# Reading mutations in an antibody against a Corynebacterium AraC effector-binding domain-containing protein

The target, a Corynebacterium AraC effector-binding domain-containing protein (possibly one domain of it): MKIEMTTVPAHHILSIRDTVPLDSIPTFLKPSYERIEALVNEAGIKEEACRAYTYSMSPDEIDIAAAYVIAEQDLDVIRAAVEESNNSDSNGAFGGLELIEFDERNAAMTVHHGSYNKLGDSWSAFAQELATEGFKVSEPTFEDYVDRGDDSSTAEAVTNLYWYLSH

The starting antibody Fv: VH: QVQLVQSGAEVKKPGSSVKVSCEASGVDLDDYIYSWVRQAPGQGLEWMGGIDPAEGETNYAQKFQGRVTITADGLTSTVYMELSRLRSEDTAVYFCARWLNYGGGLFNAFDIWGQGTMVTVSA VL: DIQMTQSPSSLSASVGDRVTITCRASQSIQKNLNWYQQKPGKAPSLLIFSADFLRSGVPSRFSGSGSGTDFTLTISSLQPEDFATYYCQQKKGDYITFGQGTKVEIK

Computed backbone of the complex, before any changes:
């Protein structure tokens, strides 16, 4: 496994975050991305990236967010759209839309190719390598879906895995 | 609620083939990995093989290589297992099972099983 | 291939007894071992994953331990509903094997 040390720039995410059972990750993420996509499309903007952030995990559940990275120039439009959506919408089972800011931080990164069903294997190998190398890591982690493949197959998908390093 | 619903019992003659279906309701088939596990009467569990529908990738136990074919149809959310050149020792209950690998490999197990399909091979 | 050997093949015990079932792998599988319960006429169900993590909804009288080649499933106080066959299972790469099973009978 090849690991790159990099700097994740400061950024903002439009996100839906919840704590869900581990076997419910796909059924949480898919509707959440649909809600985020609908808002972004209605606002007439294009996201910079599609990601999933993990804030904590236990044997039973995961604190996870579906997220779109929003360009600085689009923040005012998105902030207004979020306020309108939350005021007029009954809150869904997965919580409301939030705009969250991240500072620039150093991270370790590795590349996962192919099926999302094998991401756990890549995360496990990544964690093991970071521990072996003696890196001190912190939360959150995130998956950056660089290339989602086509609608019928994830065989060509490319996902970058990020683990923030401790300050 | 997620369920794996399998096709009904089959009675087959030696030398023929059987195709068992497993429908995954409530989820996108491509989000999971599926396996077939059989159990002869009074015997233990025996893994036959599995499929990752997202990639179309299959893996088979050596014992079944060349006789088993596992396929998936995303339009009907159904996984199939076909076993050819049946023998009397292929009489068993055939289970489909969903494999879940999340949380950095912490959860790495069969989390949901179908009800099983009895296949009887007799002359 | 990795062989999984369970011991004993069967046992009888009384309600309230402590029951211990062992599983041995032919080579190290670290903590990549799961335990399943199968009641007569039913599909198996997951009890324990990654050697010692209890599946949500499984009673706390069940516990797992071990790493490497030697693993144990323990029922601290056997209940009538624990009459079942128990299987260990490992995965290395894309290949899966089960132990031969341990039948637990209530006296």
């Amino acid at each position: 496994m090849k690991i790159e040390m990099t700097t994740v720039p400061a950024h903002h995410i439009l996100s839906i975050r919840d704590t869900v059972p581990l076997d419910s990750i796909p059924t949480f993420l898919k509707p959440s991305y649909e809600r985020i996509e609908a808002l972004v499309n209605e606002a007439g903007i294009k996201e910079e990236a599609c990601r999933a952030y993990t804030y904590s995990m236990s044997p039973d559940e995961i604190d996870i967010a579906a997220a779109y990275v929003i360009a600085e120039q689009d923040l005012d439009v998105i902030r207004a759209a979020v306020e309108e959506s939350n005021n007029s919408d009954s809150n869904g089972a997965f919580g409301g839309l939030e705009l969250i800011e991240f500072d620039e931080r150093n991270a370790a990164m590795t590349v996962h190719h192919g099926s999302y069903n094998k991401l756990g294997d890549s995360w496990s190998a990544f964690a093991q390598e970071l521990a072996t190398e003696g890196f001190k890591v912190s939360e959150p982690t995130f998956e950056d879906y660089v290339d989602r493949g086509d609608d019928s197959s994830t065989a060509e998908a490319v996902t970058n895995l990020y683990w923030y390093l401790s300050h | 609620q997620v369920q794996l619903v399998q096709s009904g019992a089959e009675v087959k003659k030696p030398g023929s083939s059987v195709k068992v279906s497993c429908e995954a309701s409530g989820v996108d088939l491509d989000d999971y990995i599926y396996s077939w596990v059989r159990q002869a009467p009074g015997q233990g569990l025996e893994w036959m093989g599995g499929i990752d529908p997202a990639e179309g990738e299959t893996n088979y136990a050596q014992k079944f290589q060349g006789r088993v074919t596992i396929t998936a149809d995303g339009l009907t959310s159904t996984v199939y297992m076909e076993l050819s050149r049946l023998r009397s020792e292929d009489t068993a209950v055939y289970f489909c099972a969903r494999w879940l690998n999340y949380g950095g490999g912490l959860f790495n197990a069969f989390d949901i099983w179908g009800q099983g399909t009895m296949v009887t091979v007799s002359a | 291939d990795i062989q999984m050997t369970q011991s004993p093949s069967s046992l009888s015990a009384s309600v309230g007894d402590r029951v211990t079932i062992t599983c041995r792998a032919s080579q190290s599988i670290q903590k990549n071992l799961n335990w399943y319960q199968q009641k007569p006429g039913k599909a198996p169900s997951l009890l324990i994953f990654s050697a010692d993590f209890l599946r949500s909804g499984v009673p706390s009288r069940f516990s797992g331990s071990g790493s490497g080649t030697d693993f144990t499933l323990t029922i601290s106080s056997l209940q009538p509903e624990d009459f079942a066959t128990y299987y260990c299972q490992q995965k290395k790469g894309d290949y899966i094997t089960f132990g031969q099973g341990t039948k637990v009978e209530i006296k």

Numbering runs sequentially along each chain, without an antibody numbering scheme. Binder residues are marked heavy-chain or light-chain, and unmarked residues belong to the target. All structures here are computed, so every binding effect is a prediction rather than a measurement.

In the starting design, which is the first lead, CDR-H1 meets helical Pro26 and Lys30 and reaches Asn117 on another helix. CDR-H2 lies against Ser115, Asn117, Lys118 and the loop from Ser153 to Ala155. CDR-H3 spans Asp23, Ile25, Gly120 and Asp121, while the light chain rests on Pro59.

## Heavy-chain D31L and light-chain F53Y

Do heavy-chain D31L and light-chain F53Y reduce affinity for the target? Yes, predicted affinity falls, and the current lead stays.

In CDR-H1, heavy-chain Asp31 packs against Pro26 and forms a salt bridge with Lys30. Uncharged leucine does neither and only grazes Tyr116 and Asn117. In CDR-L2, light-chain Tyr53 keeps the phenylalanine's contact with Pro59, though light-chain Phe49 loses its own. The broken salt bridge is a plausible cause, but the pair cannot be separated.

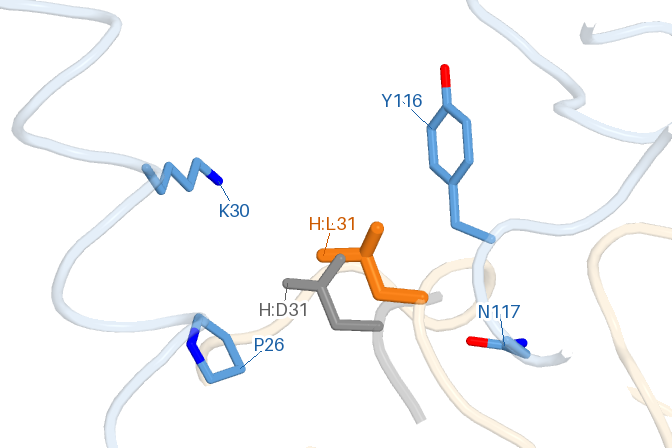
Heavy-chain D31L is shown with Pro26, Lys30, Tyr116 and Asn117, with the old side chain gray, the new one orange and target residues blue. Only one of the repeated predictions is pictured each time, with dashes for its possible hydrogen bonds; the text goes by what most predictions agree on, which may be fewer bonds.

## Heavy-chain D31S and I33P

Would you expect heavy-chain D31S with I33P to improve, impair or maintain binding? It likely impairs binding severely, so both are dropped.

The mutant has no reliable modeled position on the target. Serine removes the charge facing Lys30, while proline replaces heavy-chain Ile33, which packs against Asn117 and Lys118. Proline may also distort CDR-H1.

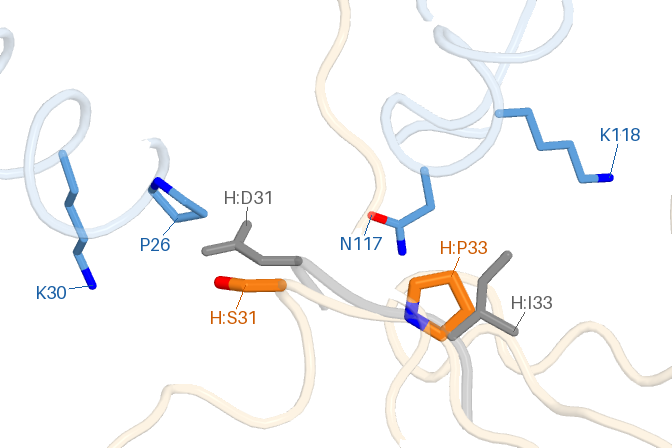
Heavy-chain D31S and I33P are shown with Pro26, Lys30, Asn117 and Lys118.

## Heavy-chain Y32P

What is your call on heavy-chain Y32P: keep, cut or indifferent? Cut; predicted binding is far worse.

Heavy-chain Tyr32 rests on Pro26 and hydrogen-bonds to Asn117 through its backbone. With proline, the complex cannot be modeled confidently. Proline lacks an amide hydrogen and restricts the backbone, so it probably disrupts this part of CDR-H1.

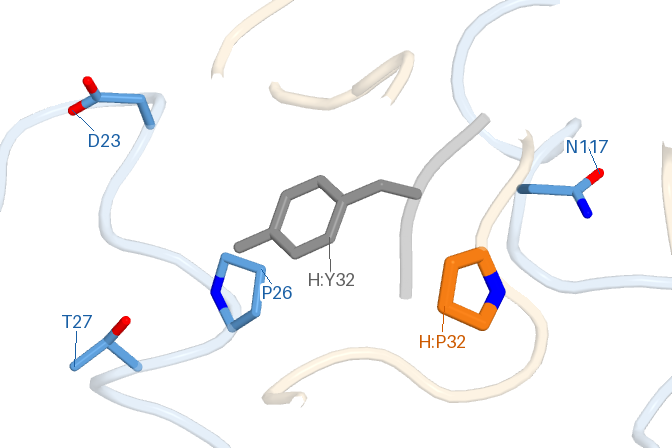
Heavy-chain Y32P is shown with Asp23, Pro26, Thr27 and Asn117.

## Heavy-chain N101R and G104L

Do heavy-chain N101R and G104L reduce affinity? Yes, modeled affinity decreases, and neither is carried forward.

In CDR-H3, heavy-chain Asn101 packs against Gly120 and hydrogen-bonds to Asp121, whereas the longer arginine lies against Asn117. Heavy-chain Leu104, like the glycine it replaces, only brushes the surface around Met57 and Trp123. The binder shifts, and heavy-chain Asp30 and Tyr32 lose their backbone hydrogen bonds to Asn117. Either mutation could be responsible.

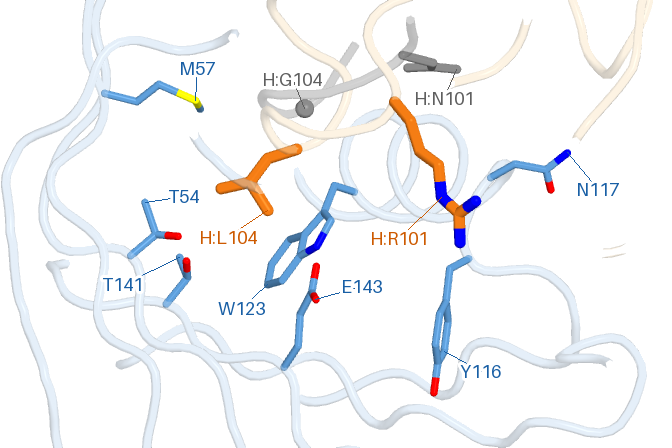
Heavy-chain N101R and G104L are shown with Thr54, Met57, Asn117, Trp123 and Thr141.

## Heavy-chain Y32R and A54D

Would you estimate that heavy-chain Y32R with A54D improves, impairs or maintains binding? It likely impairs binding greatly, leaving the current lead in place.

No dependable binding arrangement emerges. Arginine replaces the ring against Pro26, and aspartate adds charge where the backbone of heavy-chain Ala54 bonds to Ser153 and Thr154. Repulsion within the already acidic CDR-H2 is possible, but the cause remains unresolved.

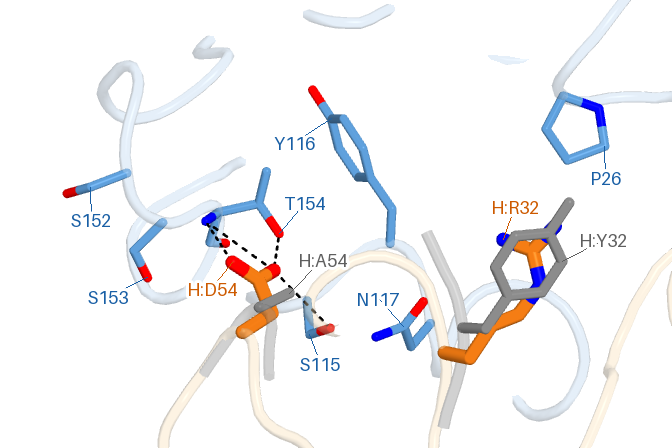
Heavy-chain Y32R and A54D are shown with Pro26, Asn117, Ser153 and Thr154.

## Heavy-chain D31S

Is heavy-chain D31S alone a keep, a cut or a matter of indifference? Cut; computed binding worsens.

Serine preserves the Pro26 contact but loses the salt bridge to Lys30, as does neighboring heavy-chain Asp28. This suggests that the charge matters. The decline is milder than with heavy-chain I33P included, implying that the proline does additional harm.

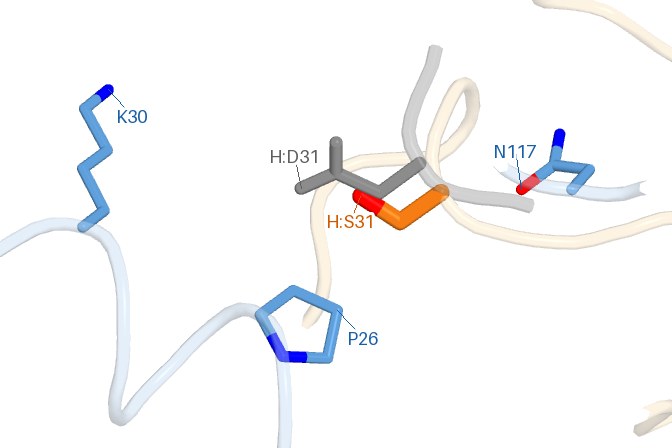
Heavy-chain D31S is shown with Pro26, Lys30 and Asn117.

## Heavy-chain E57Y and L100R

Do heavy-chain E57Y and L100R reduce affinity? Yes, predicted affinity drops sharply, and both are discarded.

Tyrosine removes the carboxylate with which heavy-chain Glu57 pairs with Lys118. Arginine replaces heavy-chain Leu100 against Asp23. Although that looks like a favorable charge match, the mutant's placement is too uncertain to show new contacts or assign blame.

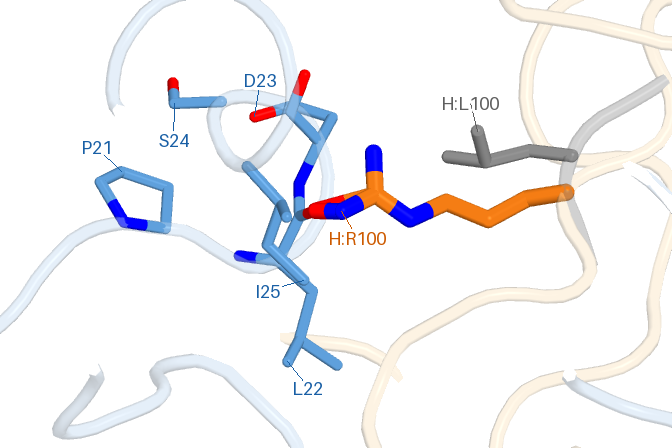
Heavy-chain L100R is shown with the target stretch from Pro21 to Ile25, including Asp23.

## Heavy-chain Y32H and light-chain F53W

Should heavy-chain Y32H with light-chain F53W improve, impair or maintain binding? It likely improves binding, and this mutant becomes the current lead.

Light-chain Trp53 covers Ser58 as well as Pro59, a broader ring suiting a broader surface. Heavy-chain His32 gives up the tyrosine's Pro26 packing and only skims Asn117. Elsewhere, heavy-chain Arg98 gains a salt bridge with Asp23, although heavy-chain Gly105 loses its backbone bond to Gly120 and light-chain Asp94 approaches the like-charged Asp121. The added packing and salt bridge may outweigh these costs, but credit belongs to the pair.

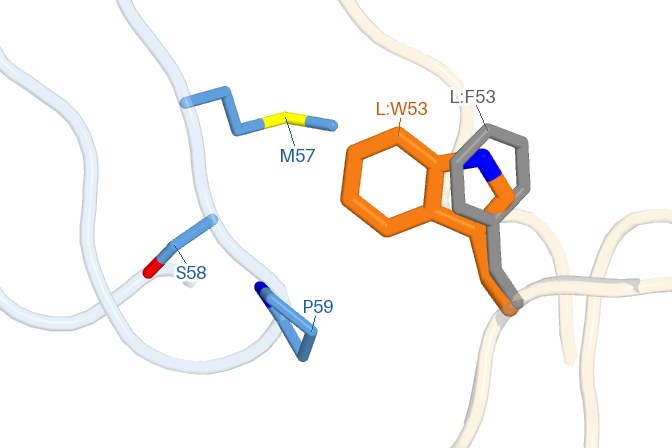
Light-chain F53W is shown with Met57, Ser58 and Pro59, with the old binder laid onto the new pose.

## Heavy-chain E55D and Y102G

What is the call on heavy-chain E55D with Y102G: keep, cut or indifferent? Keep; predicted binding improves, and both enter the current lead.

Before this change, heavy-chain Glu55 in the current lead hydrogen-bonds to Ser153 and Thr154. The shorter aspartate instead pairs with Lys118 while still touching Ala155. Heavy-chain Asp52 also gains a salt bridge to Lys118, though light-chain Asp94 loses one. In CDR-H3, heavy-chain Gly102 surrenders the tyrosine's packing against Ile25, Met57 and Ile62, retaining only a faint Ile25 contact. Better charge pairing or a freer loop might compensate; neither mutation is tested alone.

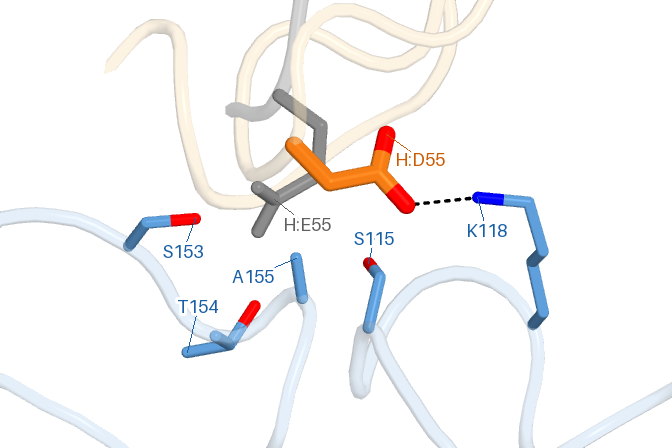
Heavy-chain E55D is shown with Ser115, Lys118, Ser153, Thr154 and Ala155.

## Heavy-chain D31G

Does heavy-chain D31G reduce affinity? Yes, predicted affinity falls steeply, so the aspartate stays.

Glycine loses both the Pro26 packing and the Lys30 salt bridge. Heavy-chain Asp28 also releases Lys30, and heavy-chain Asn101 loses a hydrogen bond to the Gly120 backbone. Leucine, serine and glycine all remove the same charge, supporting the inference that this position needs an acid.

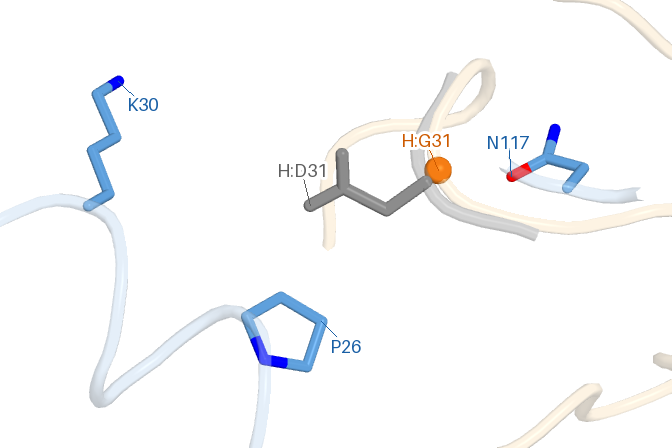
Heavy-chain D31G is shown with Pro26, Lys30 and Asn117.

## Heavy-chain A54L and light-chain Q30G

Would you expect heavy-chain A54L with light-chain Q30G to improve, impair or maintain binding? It likely maintains binding, and the current lead is unchanged.

Heavy-chain Leu54 trades a backbone hydrogen bond to Ser153 for packing against Tyr116 and Thr154. In CDR-L1, light-chain Gly30 loses most of the glutamine's contact with Gln128. Heavy-chain His32 also loses a backbone bond to Asn117, present in the current lead. Gains and losses may cancel.

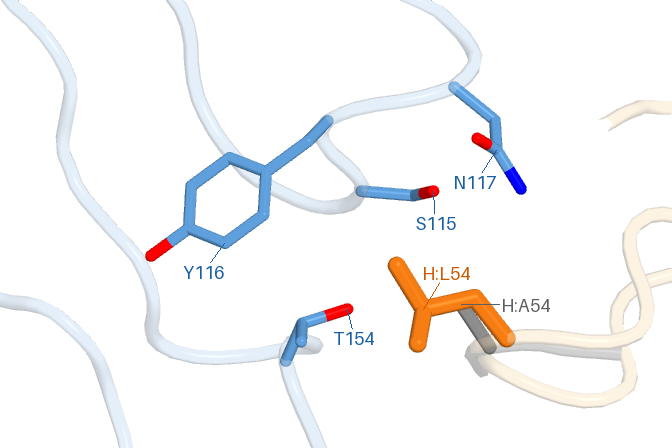
Heavy-chain A54L is shown with Ser115, Tyr116, Asn117 and Thr154.

## Heavy-chain G104L

How would you call heavy-chain G104L alone: keep, cut or indifferent? Keep; modeled binding improves, making this the current lead.

Heavy-chain Gly104 hardly reaches Met57, Trp123 and Ser124. Leucine packs against Thr54, Met57, Trp123 and Thr141, apparently filling a largely nonpolar patch between the target's strands and helix. The earlier decline with this leucine may reflect its partner, heavy-chain N101R, or the different lead, which still had heavy-chain Tyr102 nearby.

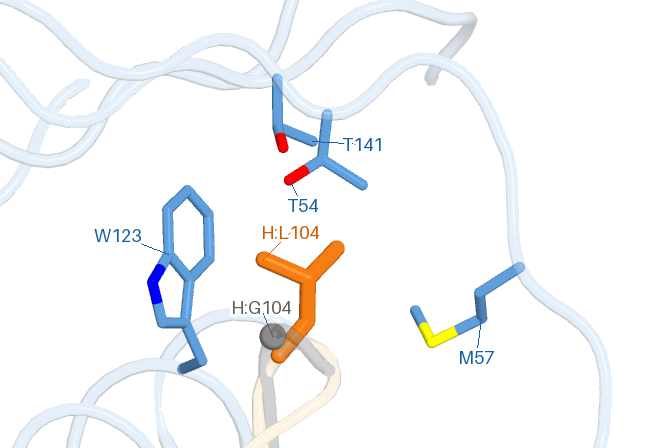
Heavy-chain G104L is shown with Thr54, Met57, Trp123 and Thr141.

## Heavy-chain I33L and light-chain Q30G

Do heavy-chain I33L and light-chain Q30G reduce affinity? Yes, computed affinity decreases, so neither is kept.

Heavy-chain Leu33 touches Asn117 as isoleucine does, but heavy-chain Asp52 stops packing there. Light-chain Gly30 leaves Gln128, and light-chain Ser56 loses a hydrogen bond to Asp60. Since light-chain Q30G also appears in a neutral pair, isoleucine's branching may matter, though that comparison involves a different partner and lead.

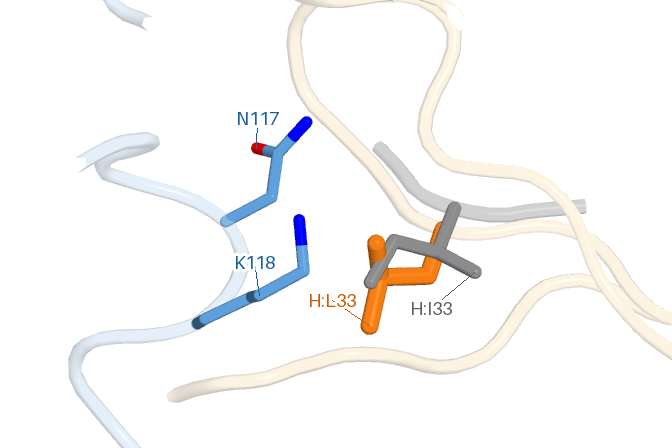
Heavy-chain I33L is shown with Asn117 and Lys118.

## Heavy-chain A54G and light-chain K92S

Should heavy-chain A54G with light-chain K92S improve, impair or maintain binding? It likely maintains binding, and the current lead stands.

Heavy-chain Ala54 now only skirts the target, whereas glycine makes backbone hydrogen bonds with Thr154. In CDR-L3, neither lysine nor serine at light-chain position 92 makes lasting contact. The new bonds bring no evident gain, and the contacts do not explain why.

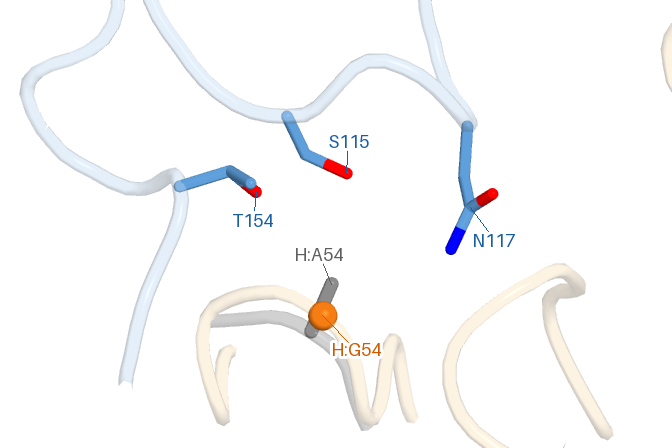
Heavy-chain A54G is shown with Ser115, Asn117 and Thr154.

## The resulting design

The best design overall carries heavy-chain Y32H, E55D, Y102G and G104L with light-chain F53W. Its interface is modeled confidently, and its predicted binding is far better than the starting design's.

Its sequence: VH: QVQLVQSGAEVKKPGSSVKVSCEASGVDLDDHIYSWVRQAPGQGLEWMGGIDPADGETNYAQKFQGRVTITADGLTSTVYMELSRLRSEDTAVYFCARWLNGGLGLFNAFDIWGQGTMVTVSA VL: DIQMTQSPSSLSASVGDRVTITCRASQSIQKNLNWYQQKPGKAPSLLIFSADWLRSGVPSRFSGSGSGTDFTLTISSLQPEDFATYYCQQKKGDYITFGQGTKVEIK

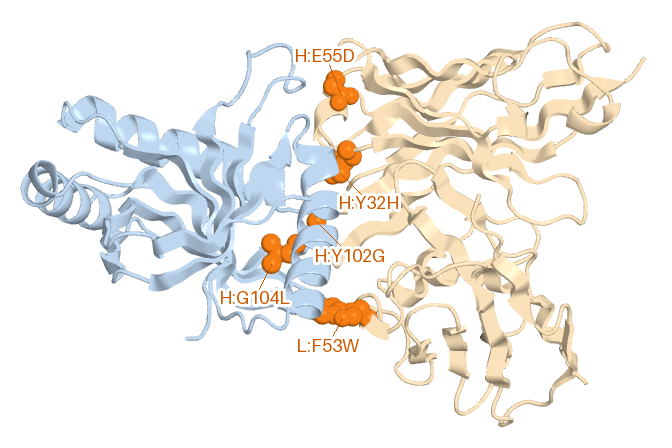
The whole final complex is shown with the target pale blue, the binder pale orange and side chains that differ from the start as orange spheres.

## What the target wants

The predictions favor acidic side chains facing the target's lysines. Heavy-chain Asp31, alongside Asp28, engages Lys30, while heavy-chain Asp52, Asp55 and Glu57 surround Lys118. They also favor leucine at heavy-chain 104 against Thr54, Met57, Trp123 and Thr141, the only improvement isolated to one mutation.

Evidence from paired mutations supports a broad aromatic at light-chain 53 over Met57, Ser58 and Pro59, with histidine at heavy-chain 32 and glycine at heavy-chain 102. It also supports retaining heavy-chain Ile33 and Asn101 against Asn117. Heavy-chain 54 appears to tolerate uncharged residues of different sizes.

The predictions argue against removing the charge at heavy-chain 31 or placing proline at heavy-chain 32 or 33. Arginine at heavy-chain 32, 100 or 101 also warrants caution, although each is tested only alongside another mutation.